# Changes to a minibinder against a DUF985 domain-containing protein

The target was a DUF985 domain-containing protein from Microbacteriaceae.

Target sequence: MSSDTPPAVPPSASPDTPPVPGQVARRTVSGEVIEWLDVPARAEALGLEPHPEGGWYRRTWTSPITVPFGDSTRPGATLIHFLLPPGEASAWHRVESDEIWLWHGPDPLVLELGGHGESPVSPSDDESTQEQPDVFRILLGGGAGTLLGEAAQGLIPGGVWQRTLPSDGETLVSCVVSPGFSFDDFTLAE

Starting binder: MTLLEQKIKSYKKHPNNDESLRWIITVLVYNFGLDFDPKKADSMTTKELQAVVEKLIAEAEAL

Predicted complex (target, then binder):
Amino acid sequence: MSSDTPPAVPPSASPDTPPVPGQVARRTVSGEVIEWLDVPARAEALGLEPHPEGGWYRRTWTSPITVPFGDSTRPGATLIHFLLPPGEASAWHRVESDEIWLWHGPDPLVLELGGHGESPVSPSDDESTQEQPDVFRILLGGGAGTLLGEAAQGLIPGGVWQRTLPSDGETLVSCVVSPGFSFDDFTLAE
Amino acid sequence: MTLLEQKIKSYKKHPNNDESLRWIITVLVYNFGLDFDPKKADSMTTKELQAVVEKLIAEAEAL
């Protein structure tokens, strides 16, 4: 959270002072620092910033058409670049609108759908303890239309918990949210 | 395992669980572009849900 007061000696772990020059903060939706990060080369090239869920993003387009959304309105759709560098993942989260993940590579990415409940369901191989809907996985990758079982697109219904699995690879996607994204509807799992 | 194979496995694992059946329906419709309104599943009986799941799996297999 930025301050309007004159500069003072920042405390250790100041929200506005990186421990290493050039690092940027990943923040919660409310602005609290989660972590300090070196900027990946592709994030710098695309002008991306850390997302509260993980990864790096920038809004690239907002539809000029508006649609009803409950008692309010939203853009018809919004579009972002979304980069997952090696070792990063999108944490369990949900949004109220439908979301489309469009894979751009270079590496595959596992997208998990964790159901409509109050919390995301966990994957389980133990049939004797399975009492929840299954977690489903979409492998996003360059083998769409081949026998690899990869898809170029992954579609998440509104209100469904979603995450990615971390990998050693780098993946760029586009994410379309329709009706358009707002942090008012964004929920991270605890 | 492909998304379709996962849905077939899930259906075989939980064939009488209405919530699981509705979940399968929603994911199939969204990710295969199938012509079914998932909200109609909210009012269906277990037998009706099973029939829809089987139909949607067959449609997805044909793509």

Every structure here, and every verdict on whether binding rose, fell or held, was computed rather than measured.

## Design 1: S10Y and N31I

The binder bearing S10Y and N31I was predicted to engage the target less tightly than the starting design, which remained the running best. Binder S10, in helix 1, had hydrogen-bonded to target D134, and N31, in helix 2, to the backbone of target L155. The variant could not be placed reliably. Tyrosine may have been too bulky, and an isoleucine side chain cannot hydrogen-bond, but the two effects could not be separated.

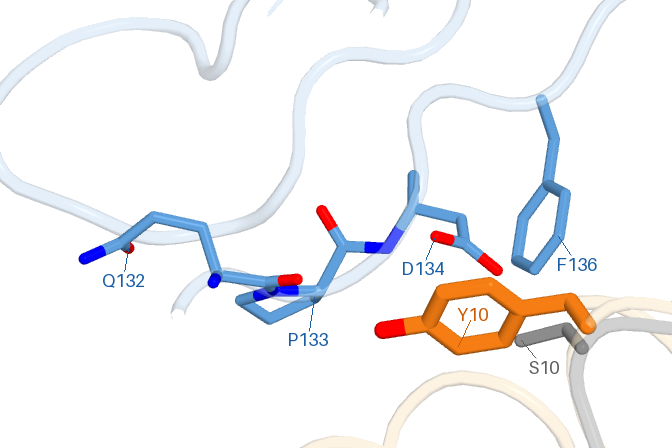
S10Y laid onto the earlier pose, with the old side chain gray, the new one orange, and target Q132, P133, D134 and F136 blue. In every panel, a dashed line is a polar contact in that particular model; the text goes by what most predictions agree on, which may be fewer bonds.

## Design 2: W23Y

With W23Y, the modelled complex seemed more loosely bound. The binder's tryptophan, in helix 2, had covered target L113, G115, P133, F136 and V160 and hydrogen-bonded to the backbone of D134. No dependable pose emerged for tyrosine, whose hydroxyl may have suited this largely nonpolar patch poorly.

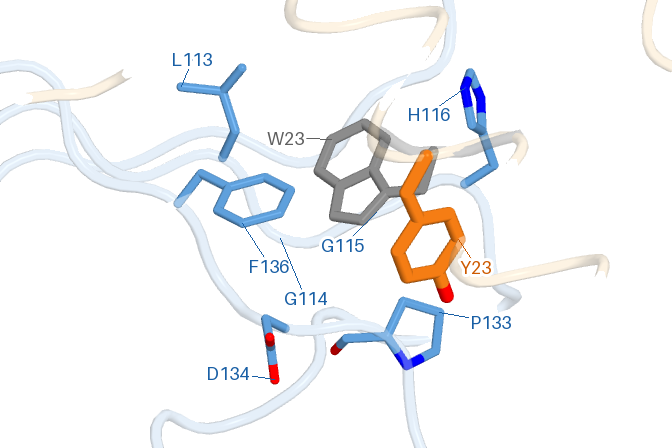
W23Y laid onto the earlier pose, near target L113, G115, P133, D134 and F136.

## Design 3: W23F

The predicted outcome of W23F was an improvement, and the change was carried forward. Phenylalanine still lay against target L113, G115, F136 and V160, but gave up P133 and the backbone hydrogen bond, while binder V27 lost touch with target F136. Those losses did not explain the gain; perhaps a smaller, wholly nonpolar ring sat more comfortably.

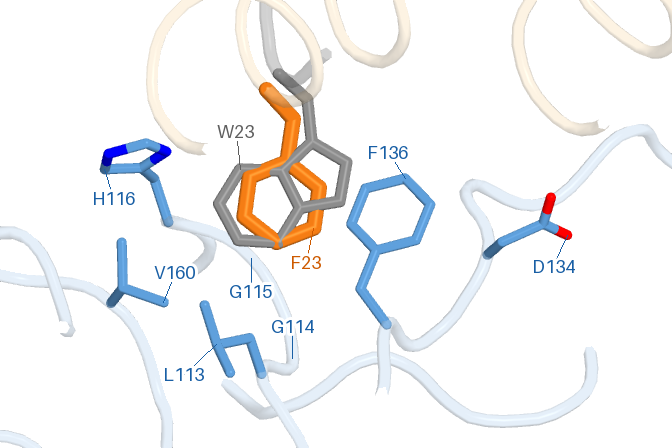
W23F among target L113, G115, F136 and V160.

## Design 4: H14R and Y30R

With H14R and Y30R, the binder appeared in the prediction to bind far less tightly. Its loop residue H14 had hydrogen-bonded to the backbone of target Q132. Y30, in helix 2, had hydrogen-bonded to target D98 while resting against D98, L155 and P157. Arginine might have seemed a natural partner for that aspartate, but the variant had no reliable pose, and neither change could be blamed alone.

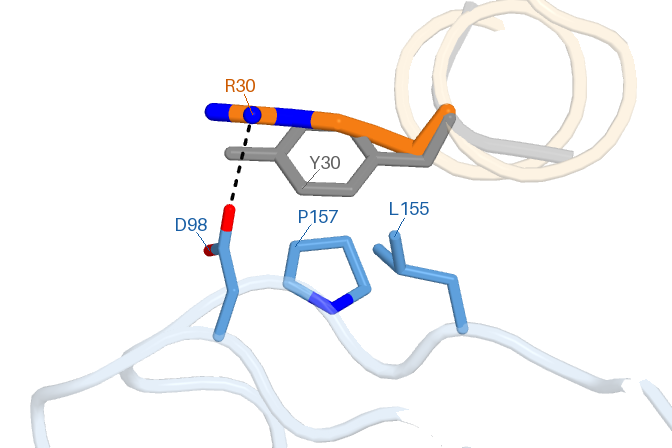
Y30R beside target D98, L155 and P157.

## Design 5: Y30F

The binder bearing Y30F was predicted to engage the target far less tightly than the running best. Phenylalanine kept the ring and lacked only the hydroxyl that had bonded to target D98. Although the new contacts were uncertain, so large a loss from one oxygen suggested that this hydrogen bond anchored the interface.

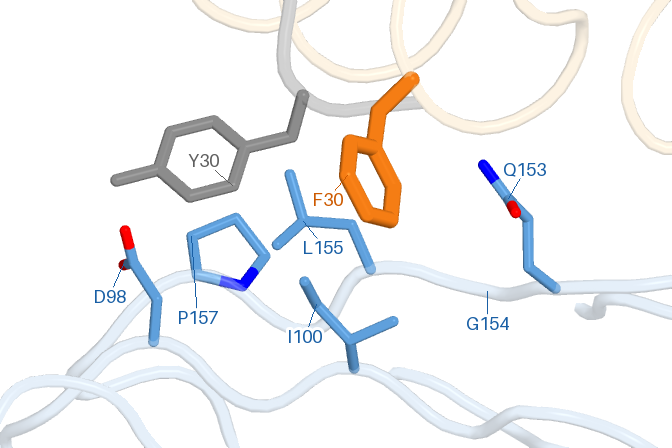
Y30F with target D98, I100, L155 and P157.

## Design 6: L3P and Y30R

With L3P and Y30R, the computed complex seemed more loosely bound. Arginine formed a salt bridge with target D98 and stayed against L155 and P157. In helix 1, however, proline lost the leucine's contact with target I138 and only grazed L148.

The binder also shifted: its Q6 let go of target R137 and its S10 came off F136, while its V27 and F32 met target F136 and L147, respectively. The salt bridge and new packing apparently did not make up for what was lost.

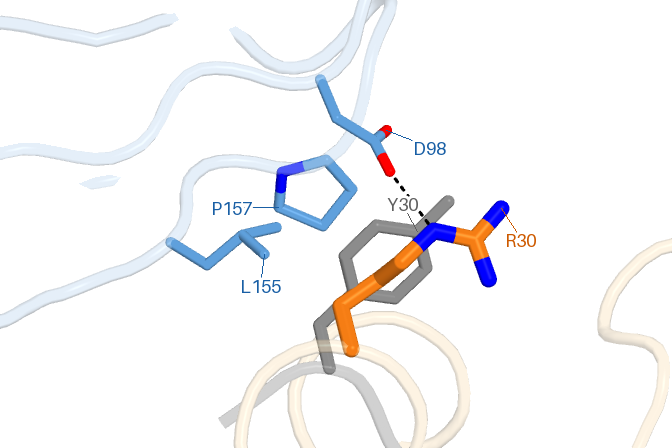
Y30R near target D98, L155 and P157.

## Design 7: F23Y and Y30I

The predicted outcome of F23Y and Y30I was a large loss, with no trustworthy pose. One change brought a hydroxyl to the nonpolar patch around target L113 and V160, and the other removed both the ring and the hydroxyl facing D98. Designs 2 and 5 suggested that each could have contributed.

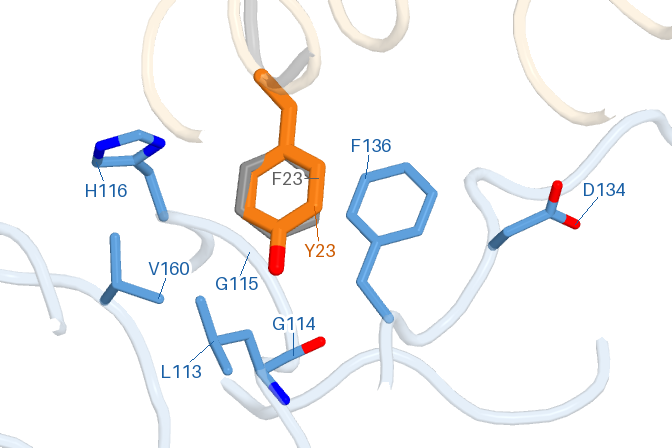
F23Y laid onto the earlier pose, among target L113, G115, F136 and V160.

## Design 8: F23M

With F23M, the modelled binder appeared to hold the target less tightly. Phenylalanine had spanned target L113, G115, F136 and V160, whereas methionine reached only V160, and binder V27 lost its contact with target L113. Being hydrophobic was apparently not enough: a narrow, flexible chain covered the patch less well than a flat ring.

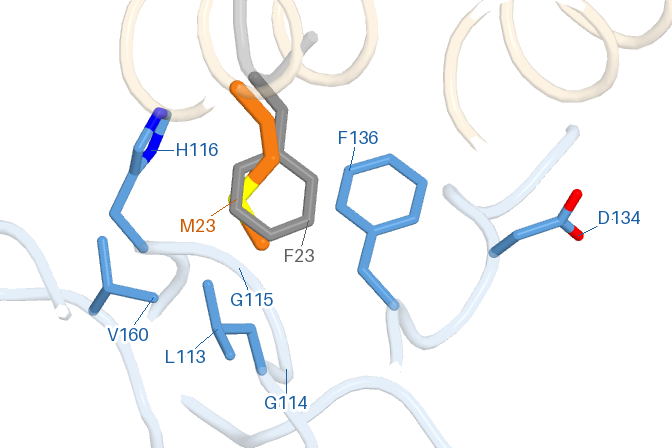
F23M beside target L113, G115, F136 and V160.

## Design 9: F23M and Y30I

The binder bearing F23M and Y30I was predicted to engage the target much less tightly than the running best, and its placement was uncertain. Methionine alone had cost less, so the extra damage probably came from isoleucine, which could neither bond to target D98 nor lay a ring against L155 and P157.

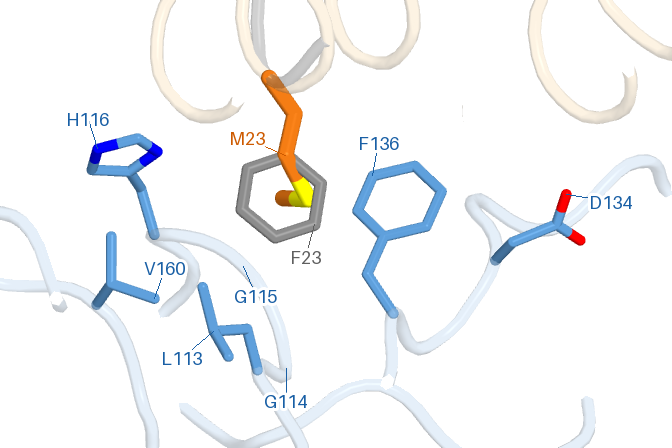
F23M laid onto the earlier pose, with target L113, G115, F136 and V160.

## Design 10: K13D and F23D

With K13D and F23D, the modelled complex seemed far more loosely bound. Binder K13, in helix 1, had formed a salt bridge with target D134, which an aspartate would tend to repel. The other aspartate replaced the ring on the nonpolar patch, where burying a charge would be costly. Both were plausible causes, though there was no settled pose to check them against.

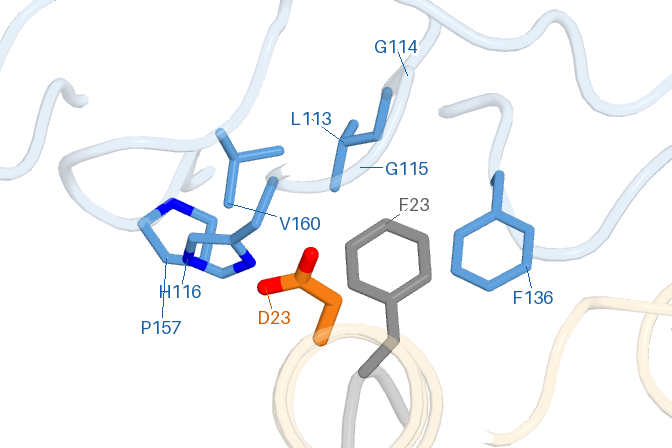
F23D among target L113, G115, F136 and V160.

## Design 11: Y30N

The computed outcome of Y30N was a large loss, again without a credible pose. Asparagine can hydrogen-bond, but it was probably too short to reach target D98 as tyrosine had, and it offered little surface to L155 and P157.

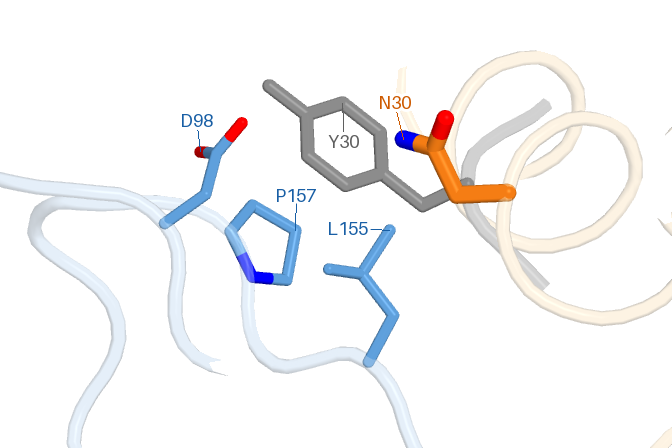
Y30N beside target D98, L155 and P157.

## Design 12: T26E

With T26E, the binder was predicted to bind more tightly, and the change joined W23F in the running best. Threonine, in helix 2, had touched only target P157. The longer glutamate kept that contact and reached target H116, lying against it and forming a hydrogen bond, while binder F23 picked up target P133. The new polar partnership was the likeliest source of the gain.

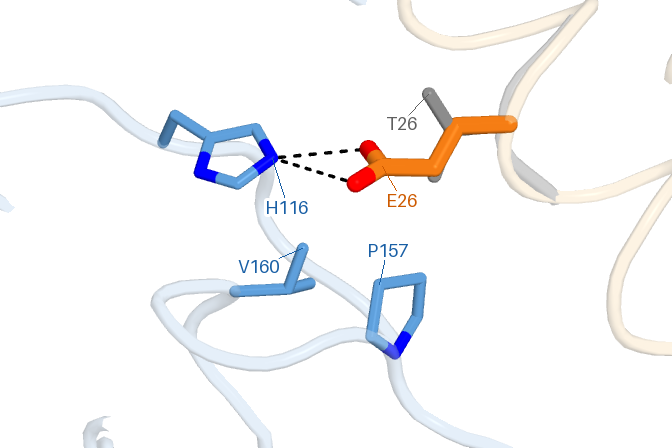
T26E with target H116, P157 and V160.

## Design 13: E26R

The binder bearing E26R was predicted to engage the target far less tightly than the running best, and it could not be positioned with confidence. Glutamate could accept a hydrogen bond from target H116 and would be attracted to it if the histidine were protonated. Arginine, a bulkier, positively charged donor, probably matched that site poorly.

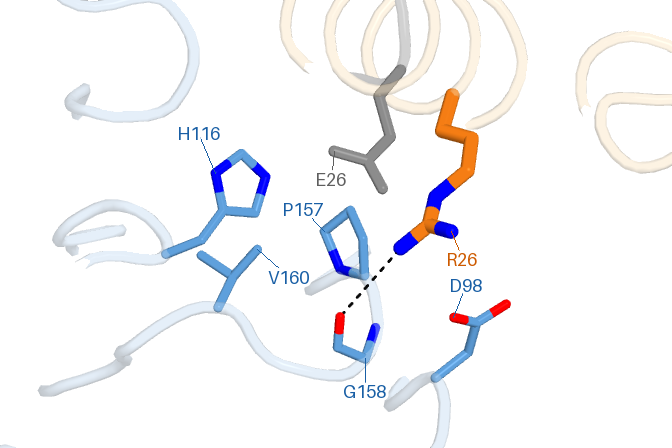
E26R near target D98, H116, P157 and V160.

## Design 14: L3F and K9E

With L3F and K9E, the computed complex seemed far more tightly bound, and both changes were kept. Leucine had rested on target I138, whereas phenylalanine covered R137 as well, and binder V27 regained target F136. Binder position 9, in helix 1, made no lasting contact as either lysine or glutamate. The contacts pointed toward the larger ring, but a contribution from the charge reversal could not be excluded.

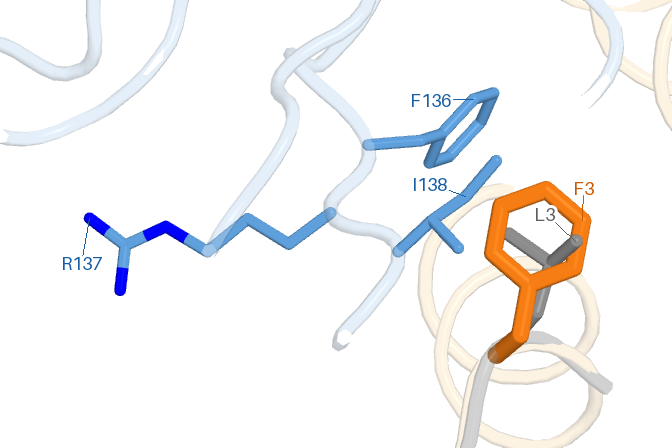
L3F beside target F136, R137 and I138.

## Design 15: K7A and A51K

The predicted outcome of K7A and A51K was an improvement, and both entered the running best. Binder K7, in helix 1, had lain against target F136; alanine only brushed it, and binder F3 now reached it, perhaps using the vacated space. Meanwhile, binder F23 lost target G114, and V27 lost L113. Position 51, in helix 4, had no persistent contact before or after, and neither change was tested alone.

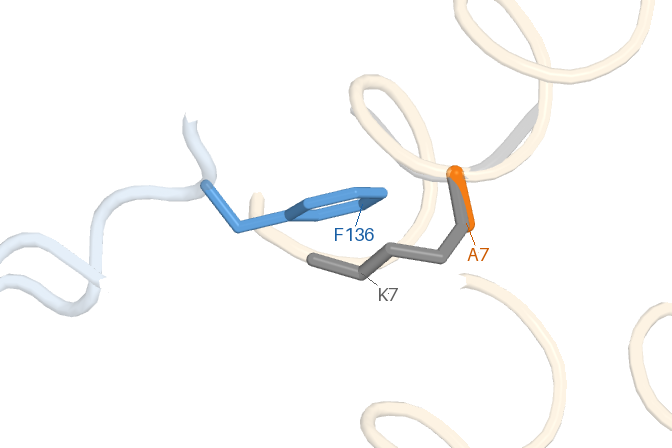
K7A next to target F136.

## Design 16: E19I and Y30W

With E19I and Y30W, the modelled binder appeared to bind less tightly. Tryptophan still covered target D98, L155 and P157 but made no hydrogen bond to D98. In helix 2, binder E19 had rested on target P133, whereas isoleucine merely skimmed Q130, E131 and P133. Binder N17 also lost its bond to the backbone of target E131, although A7 settled onto F136. The missing D98 bond echoed design 5, but either change could have mattered.

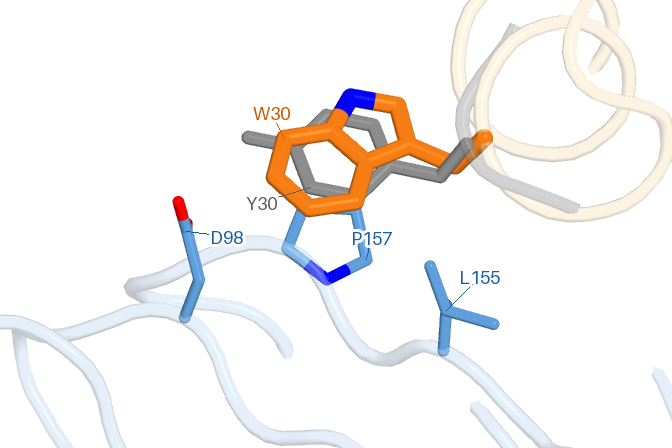
Y30W with target D98, L155 and P157.

## Design 17: F3M

The binder bearing F3M was predicted to engage the target about as tightly as the running best, which kept its phenylalanine. Methionine held on to target I138 but lost F136 and R137. Binder A7 gained contact with F136, which may have compensated. In this background, a ring at position 3 seemed dispensable.

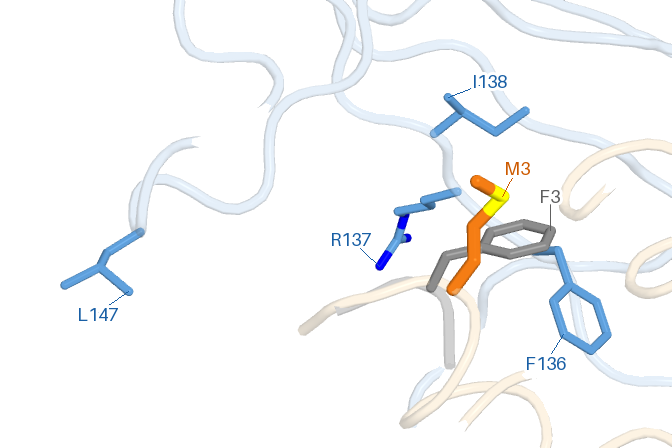
F3M near target F136, R137, I138 and L147.

## The final design and what the target wants

Design 15 was the best overall, carrying L3F, K7A, K9E, W23F, T26E and A51K, and it was predicted to bind far more tightly than the starting design.

Final sequence: MTFLEQAIESYKKHPNNDESLRFIIEVLVYNFGLDFDPKKADSMTTKELQKVVEKLIAEAEAL

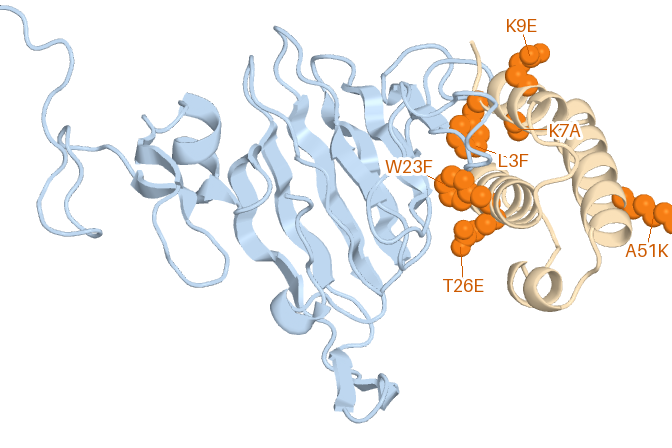
The whole final complex, with the target pale blue, the binder pale orange and the side chains that differ from the start as orange spheres.

The predictions favored a binder anchored by helix 2. Position 23 did best with phenylalanine on the nonpolar patch of target L113, G115, P133, F136 and V160. Position 26 preferred glutamate, bonded to target H116. Position 30 favored tyrosine, with its ring against target L155 and P157 and its hydroxyl bonded to D98; every design that replaced it fared worse.

On helix 1, the predictions accepted phenylalanine or methionine at position 3, against target I138, and a small residue at position 7. Binder S10 and K13 paired with target D134, while binder Q6 and N31 bonded to the backbone of target R137 and L155, respectively. These polar contacts seemed worth keeping, although none was tested alone.

The predictions argued against a polar or flexible side chain at position 23, arginine at position 26 and, most clearly, removing the tyrosine hydroxyl at position 30.